# Reading a minibinder's interface with rubrerythrin

Target, a bacterial rubrerythrin: MPINFNADEIFEMAIKSERNAVKMYGDLAKKHQSPGISEELLKMAQMEADHANIFVEMRRELPEDMRNTVFDPNDEAAKYLKAVADASIAEGSPEIAEKMTGEESLEEILKLAIELEKQAILFYLGMKDMVPERLGRGKIEEIIKEEQGHIVTLSNRLKAL

Starting minibinder, 82 residues: GRIAFIVWLEILVEVFYMKTQRLPAIAEAIVEAAEDLDDDDDDDDDRDDIEDLLDAFLRVLRNLYEDVRDIFDEIIEAAEDD

Computed backbone of the complex, before any changes:
């Protein structure tokens, strides 16, 4: 059963994902025992907040065609969106912060961040299959390019330790 | 650098696995739609479903090619960027 989304729906999920990451890093920062690492976590939260704002602006600039609702007579797209939301796949999650001890090294935090960015890129690569070209598949590629920048930044940070 | 190189290799492997699992699932759906065509008086709806599934199959295949090509460029760039 083919499921189709438009780019506007994908940006909505991307913005939510970025905002969940902001909350996750903020909650981690409040919990962490080391003020130096807490400060780095707040910088990571701000970086994700800035990225959410970029996606908000990209969404705002979408052509009208990429905002048109896709007809979904068997609710398959809606069921898929719900499953993604319930599973919190490809998102930073406040539940991750709940499980952390507050004693994690910066190395452990950077490795977690890199894994989350990897999962985000994989999620969007998979979503390209569900967005026809006329409904904005190329805009999904722009989201992926933004996430690629995070991989480079985080990898350089980890190497410098 | 090496960390980015390894990350992109992991992405390549996982995207290949993800997409190659999707292709058989679509192929199975095509077979089921073809079986419904044999059992159903309304052939026009079943033909449209088969066309939609064939289009989805081709879309996944084209995206897989493009993804692998683009990831390979990132791997090469990461290998050269030291």
């Amino acid at each position: 059963m083919p499921i189709n989304f438009n780019a506007d729906e994908i940006f909505e999920m991307a913005i939510k994902s970025e905002r969940n990451a902001v909350k996750m890093y903020g909650d981690l920062a409040k919990k962490h025992q080391s003020p130096g690492i807490s400060e780095e976590l707040l910088k990571m939260a701000q970086m994700e907040a800035d990225h959410a704002n970029i996606f908000v602006e990209m969404r705002r600039e979408l052509p009208e065609d990429m905002r048109n609702t896709v007809f979904d007579p068997n609710d398959e797209a809606a069921k898929y969106l719900k499953a993604v939301a319930d599973a919190s796949i490809a998102e930073g999650s406040p539940e991750i912060a709940e499980k952390m001890t507050g004693e994690e090294s910066l190395e452990e935090i950077l490795k977690l961040a890199i894994e989350l960015e990897k999962q985000a890129i994989l999620f969007y690569l998979g979503m390209k299959d569900m967005v026809p070209e006329r409904l904005g598949r190329g805009k999904i590629e722009e989201i992926i390019k933004e996430e690629q920048g995070h991989i480079v930044t985080l990898s350089n940070r980890l190497k410098a330790l | 650098g090496r960390i980015a190189f390894i990350v992109w290799l992991e992405i390549l492997v996982e995207v290949f696995y993800m997409k190659t699992q999707r292709l058989p699932a679509i192929a199975e759906a095509i077979v089921e739609a073809a079986e419904d065509l044999d059992d159903d008086d309304d052939d026009d709806d079943d033909r449209d479903d088969i066309e939609d599934l064939l289009d989805a199959f081709l879309r996944v295949l084209r995206n897989l090619y493009e993804d692998v090509r683009d990831i390979f460029d990132e791997i090469i760039e990461a290998a050269e960027d030291d």

The binder lays two helices against a largely helical surface of the target. There, nonpolar residues such as Ile121, Leu122, Leu125 and Ile151 lie among the charged Lys118, Lys128 and Asp129. All structures and changes in binding described here are predicted, not measured.

Each variant is compared with the parent sequence, meaning the best design so far. Substitutions always refer to the binder.

## The helix faces and target Lys118

The binder bearing E10D and I71T is predicted to underperform the parent sequence by far. In the parent, binder Glu10 in helix 1 forms a salt bridge with target Lys118, while Ile71 in helix 2 only grazes target Leu125. Aspartate keeps the charge but shortens the reach, and threonine is smaller and more polar than isoleucine. The variant has no reliable docking, and either change could be responsible.

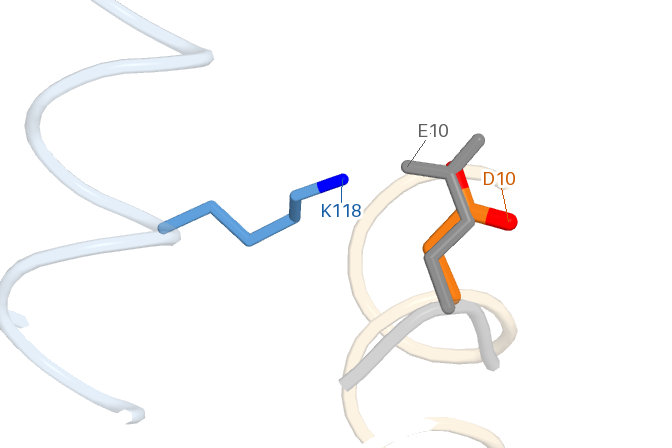
E10D beside target Lys118, with the old side chain gray, the new one orange and the target's residues blue. Each close-up shows one of several predicted models, with close polar atoms joined by dashes; the description keeps to bonds found in a majority of the models.

With I11S and R59K, the modelled complex seems much more loosely bound. Binder Ile11 normally rests on target Lys118 and Ile121, a nonpolar contact that serine is ill equipped to replace. Binder Arg59, in helix 2, hydrogen-bonds to target Asn4 and the Asp129 backbone, and lysine offers fewer donors. Both losses are plausible, but no dependable structure emerges to show them.

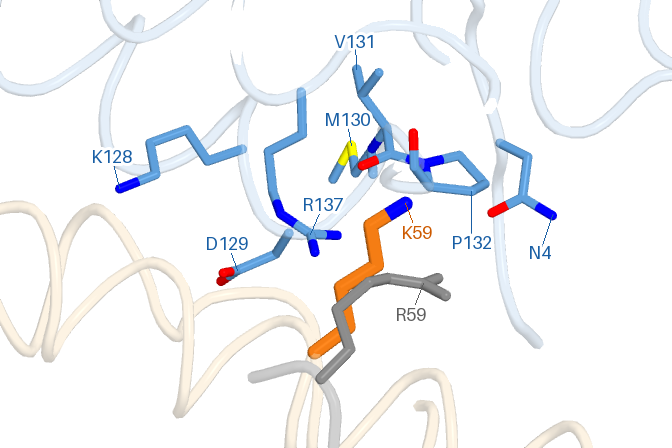
R59K laid onto the earlier design's pose, near target Asn4, Asp129 and Arg137.

Comparing I3H with the parent sequence, the predicted advantage goes to the parent. Near the start of helix 1, binder Ile3 fits against target Ser155, Leu158 and Lys159; histidine keeps only Leu158. Binder Val7 gains target Ile114, but distant contacts lapse, including the hydrogen bond from binder Arg59 to target Asn4. A flat, polar ring probably fills this spot less well than a branched hydrocarbon.

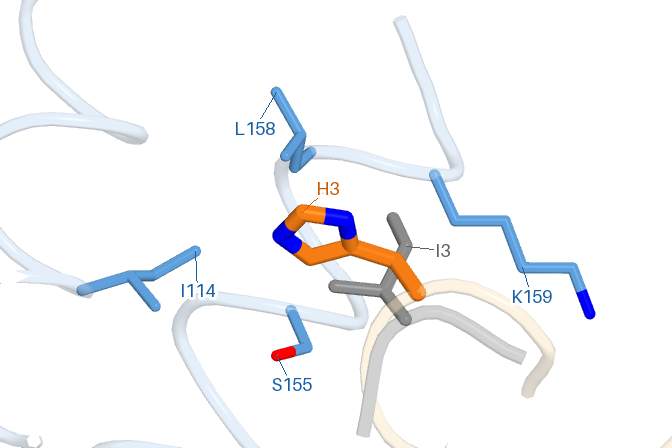
I3H among target Ile114, Ser155, Leu158 and Lys159.

Once I11V and A56G are in the sequence, affinity is expected to be lower. Binder Val11 still meets target Lys118 but falls short of Ile121. In helix 2, Ala56 only brushes target Pro2, and glycine makes no lasting contact. Elsewhere, binder Val15 loses target Leu125, although Glu74 gains a hydrogen bond to target Gln148. Glycine can destabilize a helix, but this variant cannot separate the two effects.

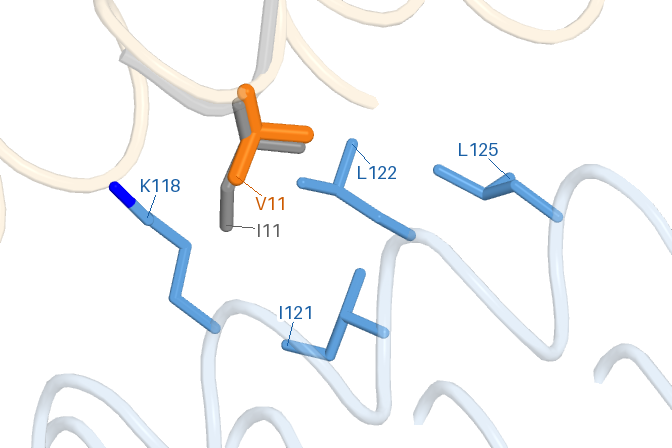
I11V with target Lys118, Ile121, Leu122 and Leu125.

## The flanks of the nonpolar patch

The binder bearing E14W and E74Y falls far below the parent sequence in predicted binding. Binder Glu14, in helix 1, pairs with target Lys118 and leans on Leu122, while Glu74, in helix 2, lies against target Gln148. The aromatic replacements remove negative charge and add bulk. Either effect might explain why the binder finds no convincing placement.

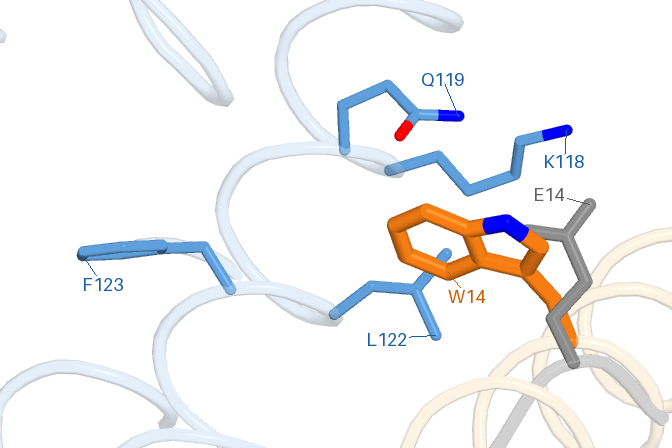
E14W laid onto the earlier design's pose, near target Lys118, Gln119, Leu122 and Phe123.

With E10G and E14L, the complex is modelled as far more loosely bound. These substitutions remove both carboxylates that pair with target Lys118, and glycine may also loosen helix 1. Leucine could in principle suit target Leu122, but no trustworthy docking results. The acidic pair probably helps position the helix.

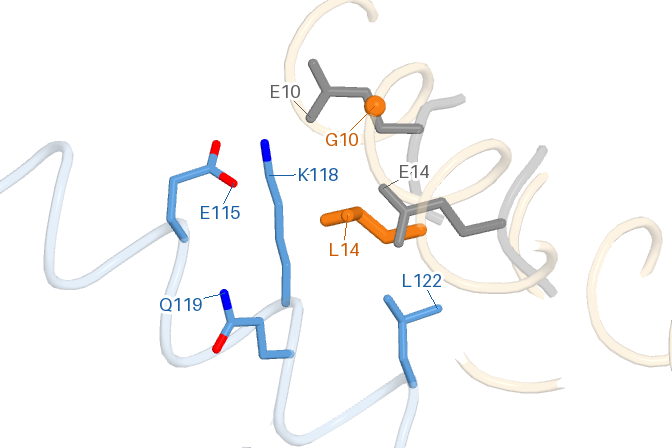
E14L and E10G near target Glu115, Lys118, Gln119 and Leu122.

Between M18F and the parent sequence, the prediction strongly favors the parent. Binder Met18, in helix 1, lies over target Leu122 and Gly126, and this substitution alone leaves the binding mode uncertain. Glycine lets a neighbor approach the backbone closely, and flexible methionine may follow that surface where a rigid ring cannot.

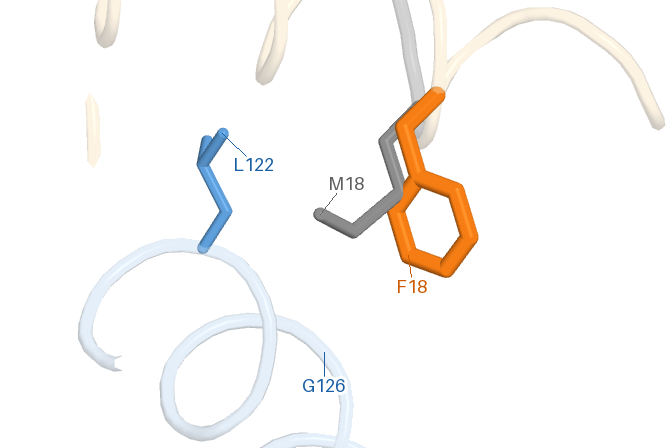
M18F beside target Leu122 and Gly126.

Once E10L and E66Q are introduced, predicted affinity is much lower. Leucine cannot keep the salt bridge from binder position 10 to target Lys118. Glutamine at position 66, in helix 2, should relieve repulsion from target Glu141, yet the variant has no credible bound structure. The recurrence of position 10 casts suspicion on it, though it is never changed alone.

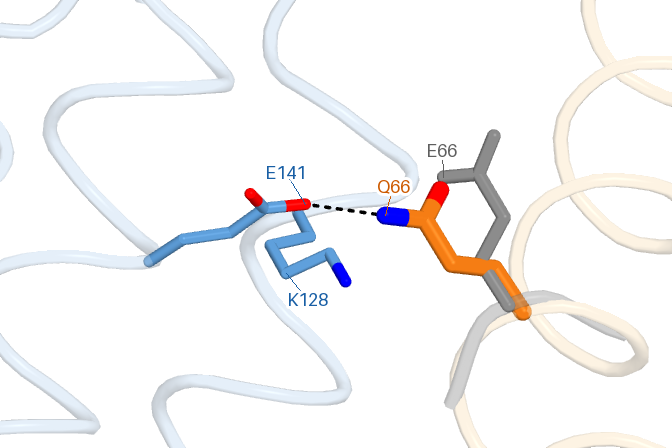
E66Q near target Lys128 and Glu141.

The binder bearing E14R and N63K is computed to do far worse than the parent sequence. Arginine puts a positive charge where binder Glu14 pairs with target Lys118. Lysine replaces binder Asn63, which hydrogen-bonds from helix 2 to target Asp129 and the Lys128 backbone. Repulsion from the target's lysines is a reasonable inference, but the docking is too uncertain to confirm it.

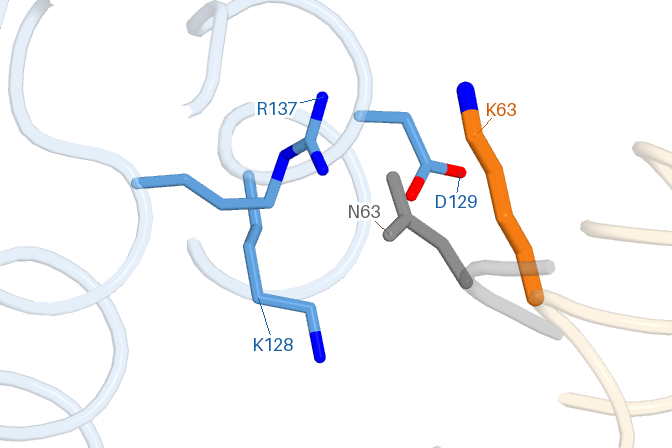
N63K near target Lys128, Asp129 and Arg137.

## The N-terminal half of helix 1

With G1N and W8F, the complex seems more tightly bound in the prediction. Binder Gly1 has no stable contact, whereas Asn1 rests on target Ser155 and hydrogen-bonds to its backbone and to Asn156. In helix 1, the smaller Phe8 gives up tryptophan's contact with target Ile121, keeps Gln148, and adds Ile151 and Val152. The binder shifts, bringing Val7 onto target Ile114 and drawing Arg22 away from target Gly126. New hydrogen bonds and a better nonpolar fit may both contribute. This variant becomes the parent sequence.

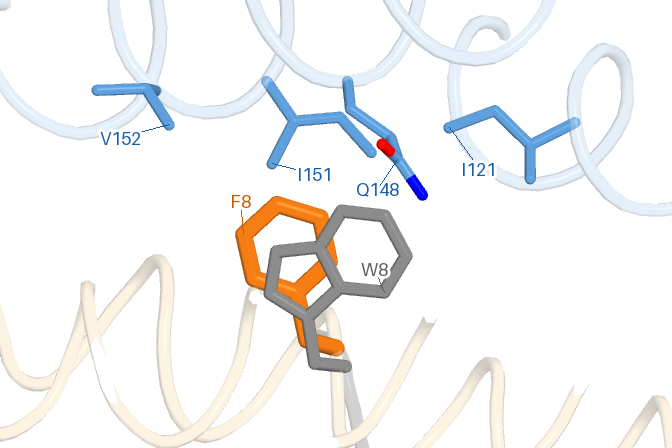
W8F among target Ile121, Gln148, Ile151 and Val152.

Setting I11V against this parent sequence gives roughly a tie in predicted binding, and the parent is retained. Binder Val11 again keeps target Lys118 and loses Ile121, so that contact appears dispensable here. This points toward A56G in the earlier pairing, although the parent has changed since then.

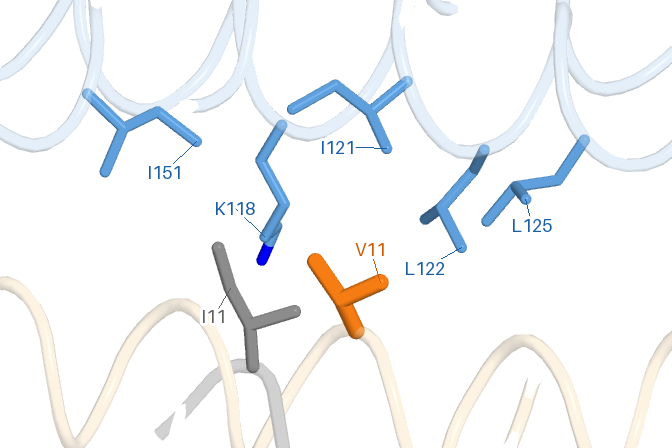
I11V with target Lys118, Ile121, Leu122, Leu125 and Ile151.

Once A4T and I11E are present, affinity is expected to be far lower. Binder Ala4 only skims target Ser155, and threonine adds a branched side chain less suited to a helix. Glutamate at position 11 might pair with target Lys118, but it also brings a charge beside nonpolar Ile121. No reliable complex is obtained; burying that charge is a plausible cause, though A4T may share the blame.

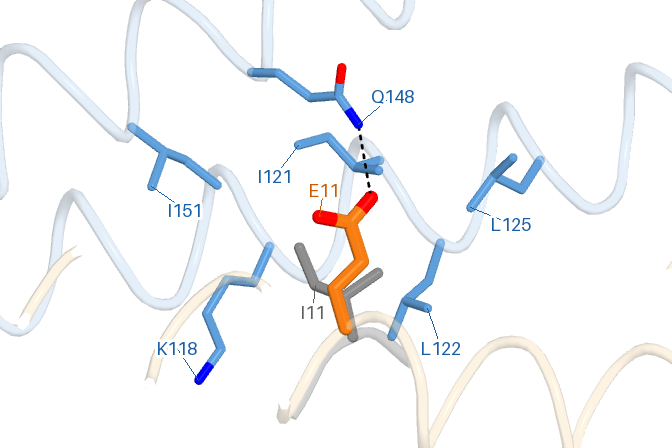
I11E amid target Lys118, Ile121, Leu122, Leu125, Gln148 and Ile151.

The binder bearing N1D and I71W is predicted to underperform the parent sequence. Binder Asp1 loses asparagine's hydrogen bonds to target Ser155 and Asn156, consistent with its side chain lacking a donor. Binder Trp71 reaches target Ile121, Leu125 and Gln148, far more than isoleucine does, while binder Asp67 loses Leu125. Added packing does not guarantee a gain, though neither substitution can be judged alone.

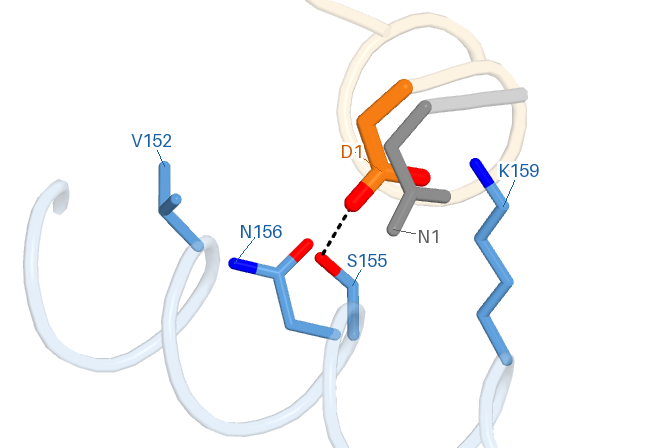
N1D near target Val152, Ser155, Asn156 and Lys159.

## The surface around target Asp129

With K19R and E80R, the computed complex seems more tightly bound. In helix 1, binder Arg19 keeps lysine's salt bridge to target Asp129 and its hydrogen bond to the Leu125 backbone, while its packing moves from Leu125 to Asp129. Nearby, binder Arg22 gains salt bridges to target Asp72 and Asp129 and a hydrogen bond to the Phe71 backbone. Arginine's broad charged group may suit this acidic area. Binder position 80, in helix 2, makes no persistent contact before or after, but an indirect effect remains possible. Both substitutions pass into the parent sequence.

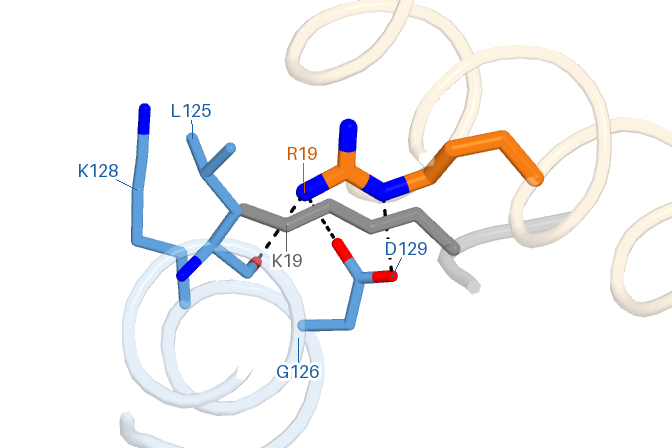
K19R, with the old binder laid onto the new pose, near target Leu125, Gly126, Lys128 and Asp129.

Comparing A56F with the parent sequence, the predicted advantage goes to the variant. Binder Ala56 has no regular partner on the target, whereas phenylalanine extends from helix 2 to target Asp129 and Met130, probably filling unused space. Binder Arg22 trades target Phe71 and Asp72 for a salt bridge with Glu76, and binder Ile26 loses target Pro73. This substitution is carried forward.

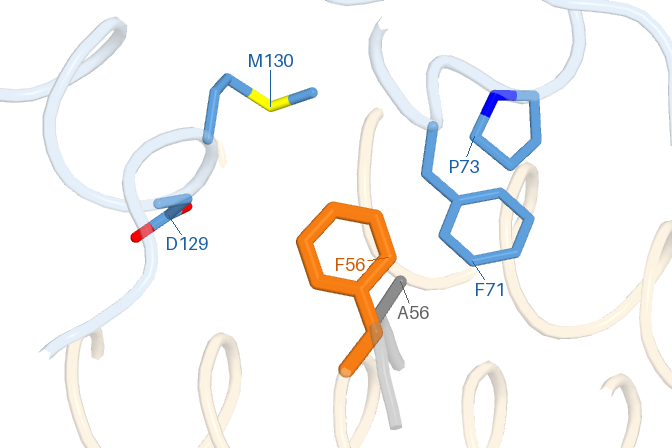
A56F among target Phe71, Pro73, Asp129 and Met130.

## What the target wants

The best design combines G1N, W8F, K19R, A56F and E80R. Its interface is modelled with confidence, and its predicted binding is far better than at the start.

Final sequence: NRIAFIVFLEILVEVFYMRTQRLPAIAEAIVEAAEDLDDDDDDDDDRDDIEDLLDFFLRVLRNLYEDVRDIFDEIIEAARDD

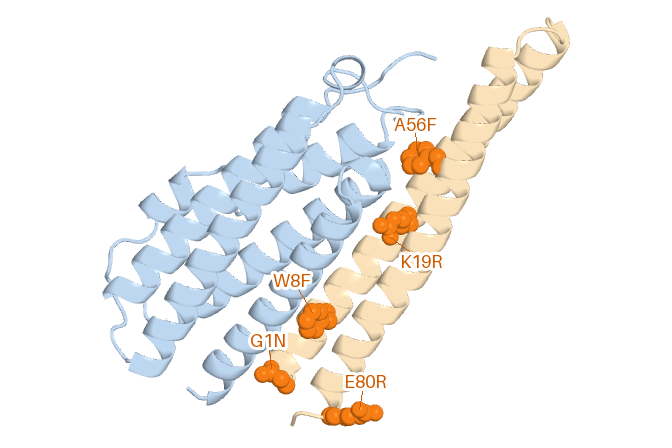
The final complex, with the target pale blue, the binder pale orange and side chains that differ from the start as orange spheres.

The predictions favor a nonpolar face along binder helix 1: isoleucine at 3, phenylalanine at 8, isoleucine or valine at 11, and flexible methionine at 18, with Val7 and Val15 completing the stripe. Helix 2 benefits from phenylalanine at 56, against target Met130. The clearest evidence concerns positions 3, 11, 18 and 56, each tested alone.

Around that face, the predictions favor matched polar partners. Binder Asn1 hydrogen-bonds near target Ser155, and Glu10 pairs with target Lys118. Glu14 is worth keeping, although it ends up packing on target Leu122 without its salt bridge. Binder Arg19, Arg22, Arg59 and Asn63 converge on target Asp129.

The predictions argue against histidine at binder position 3 and phenylalanine at 18. From paired substitutions, they more tentatively discourage replacing either glutamate at 10 and 14, placing polar residues at 11, or introducing aspartate at 1, glycine at 56, or lysine at 59 or 63.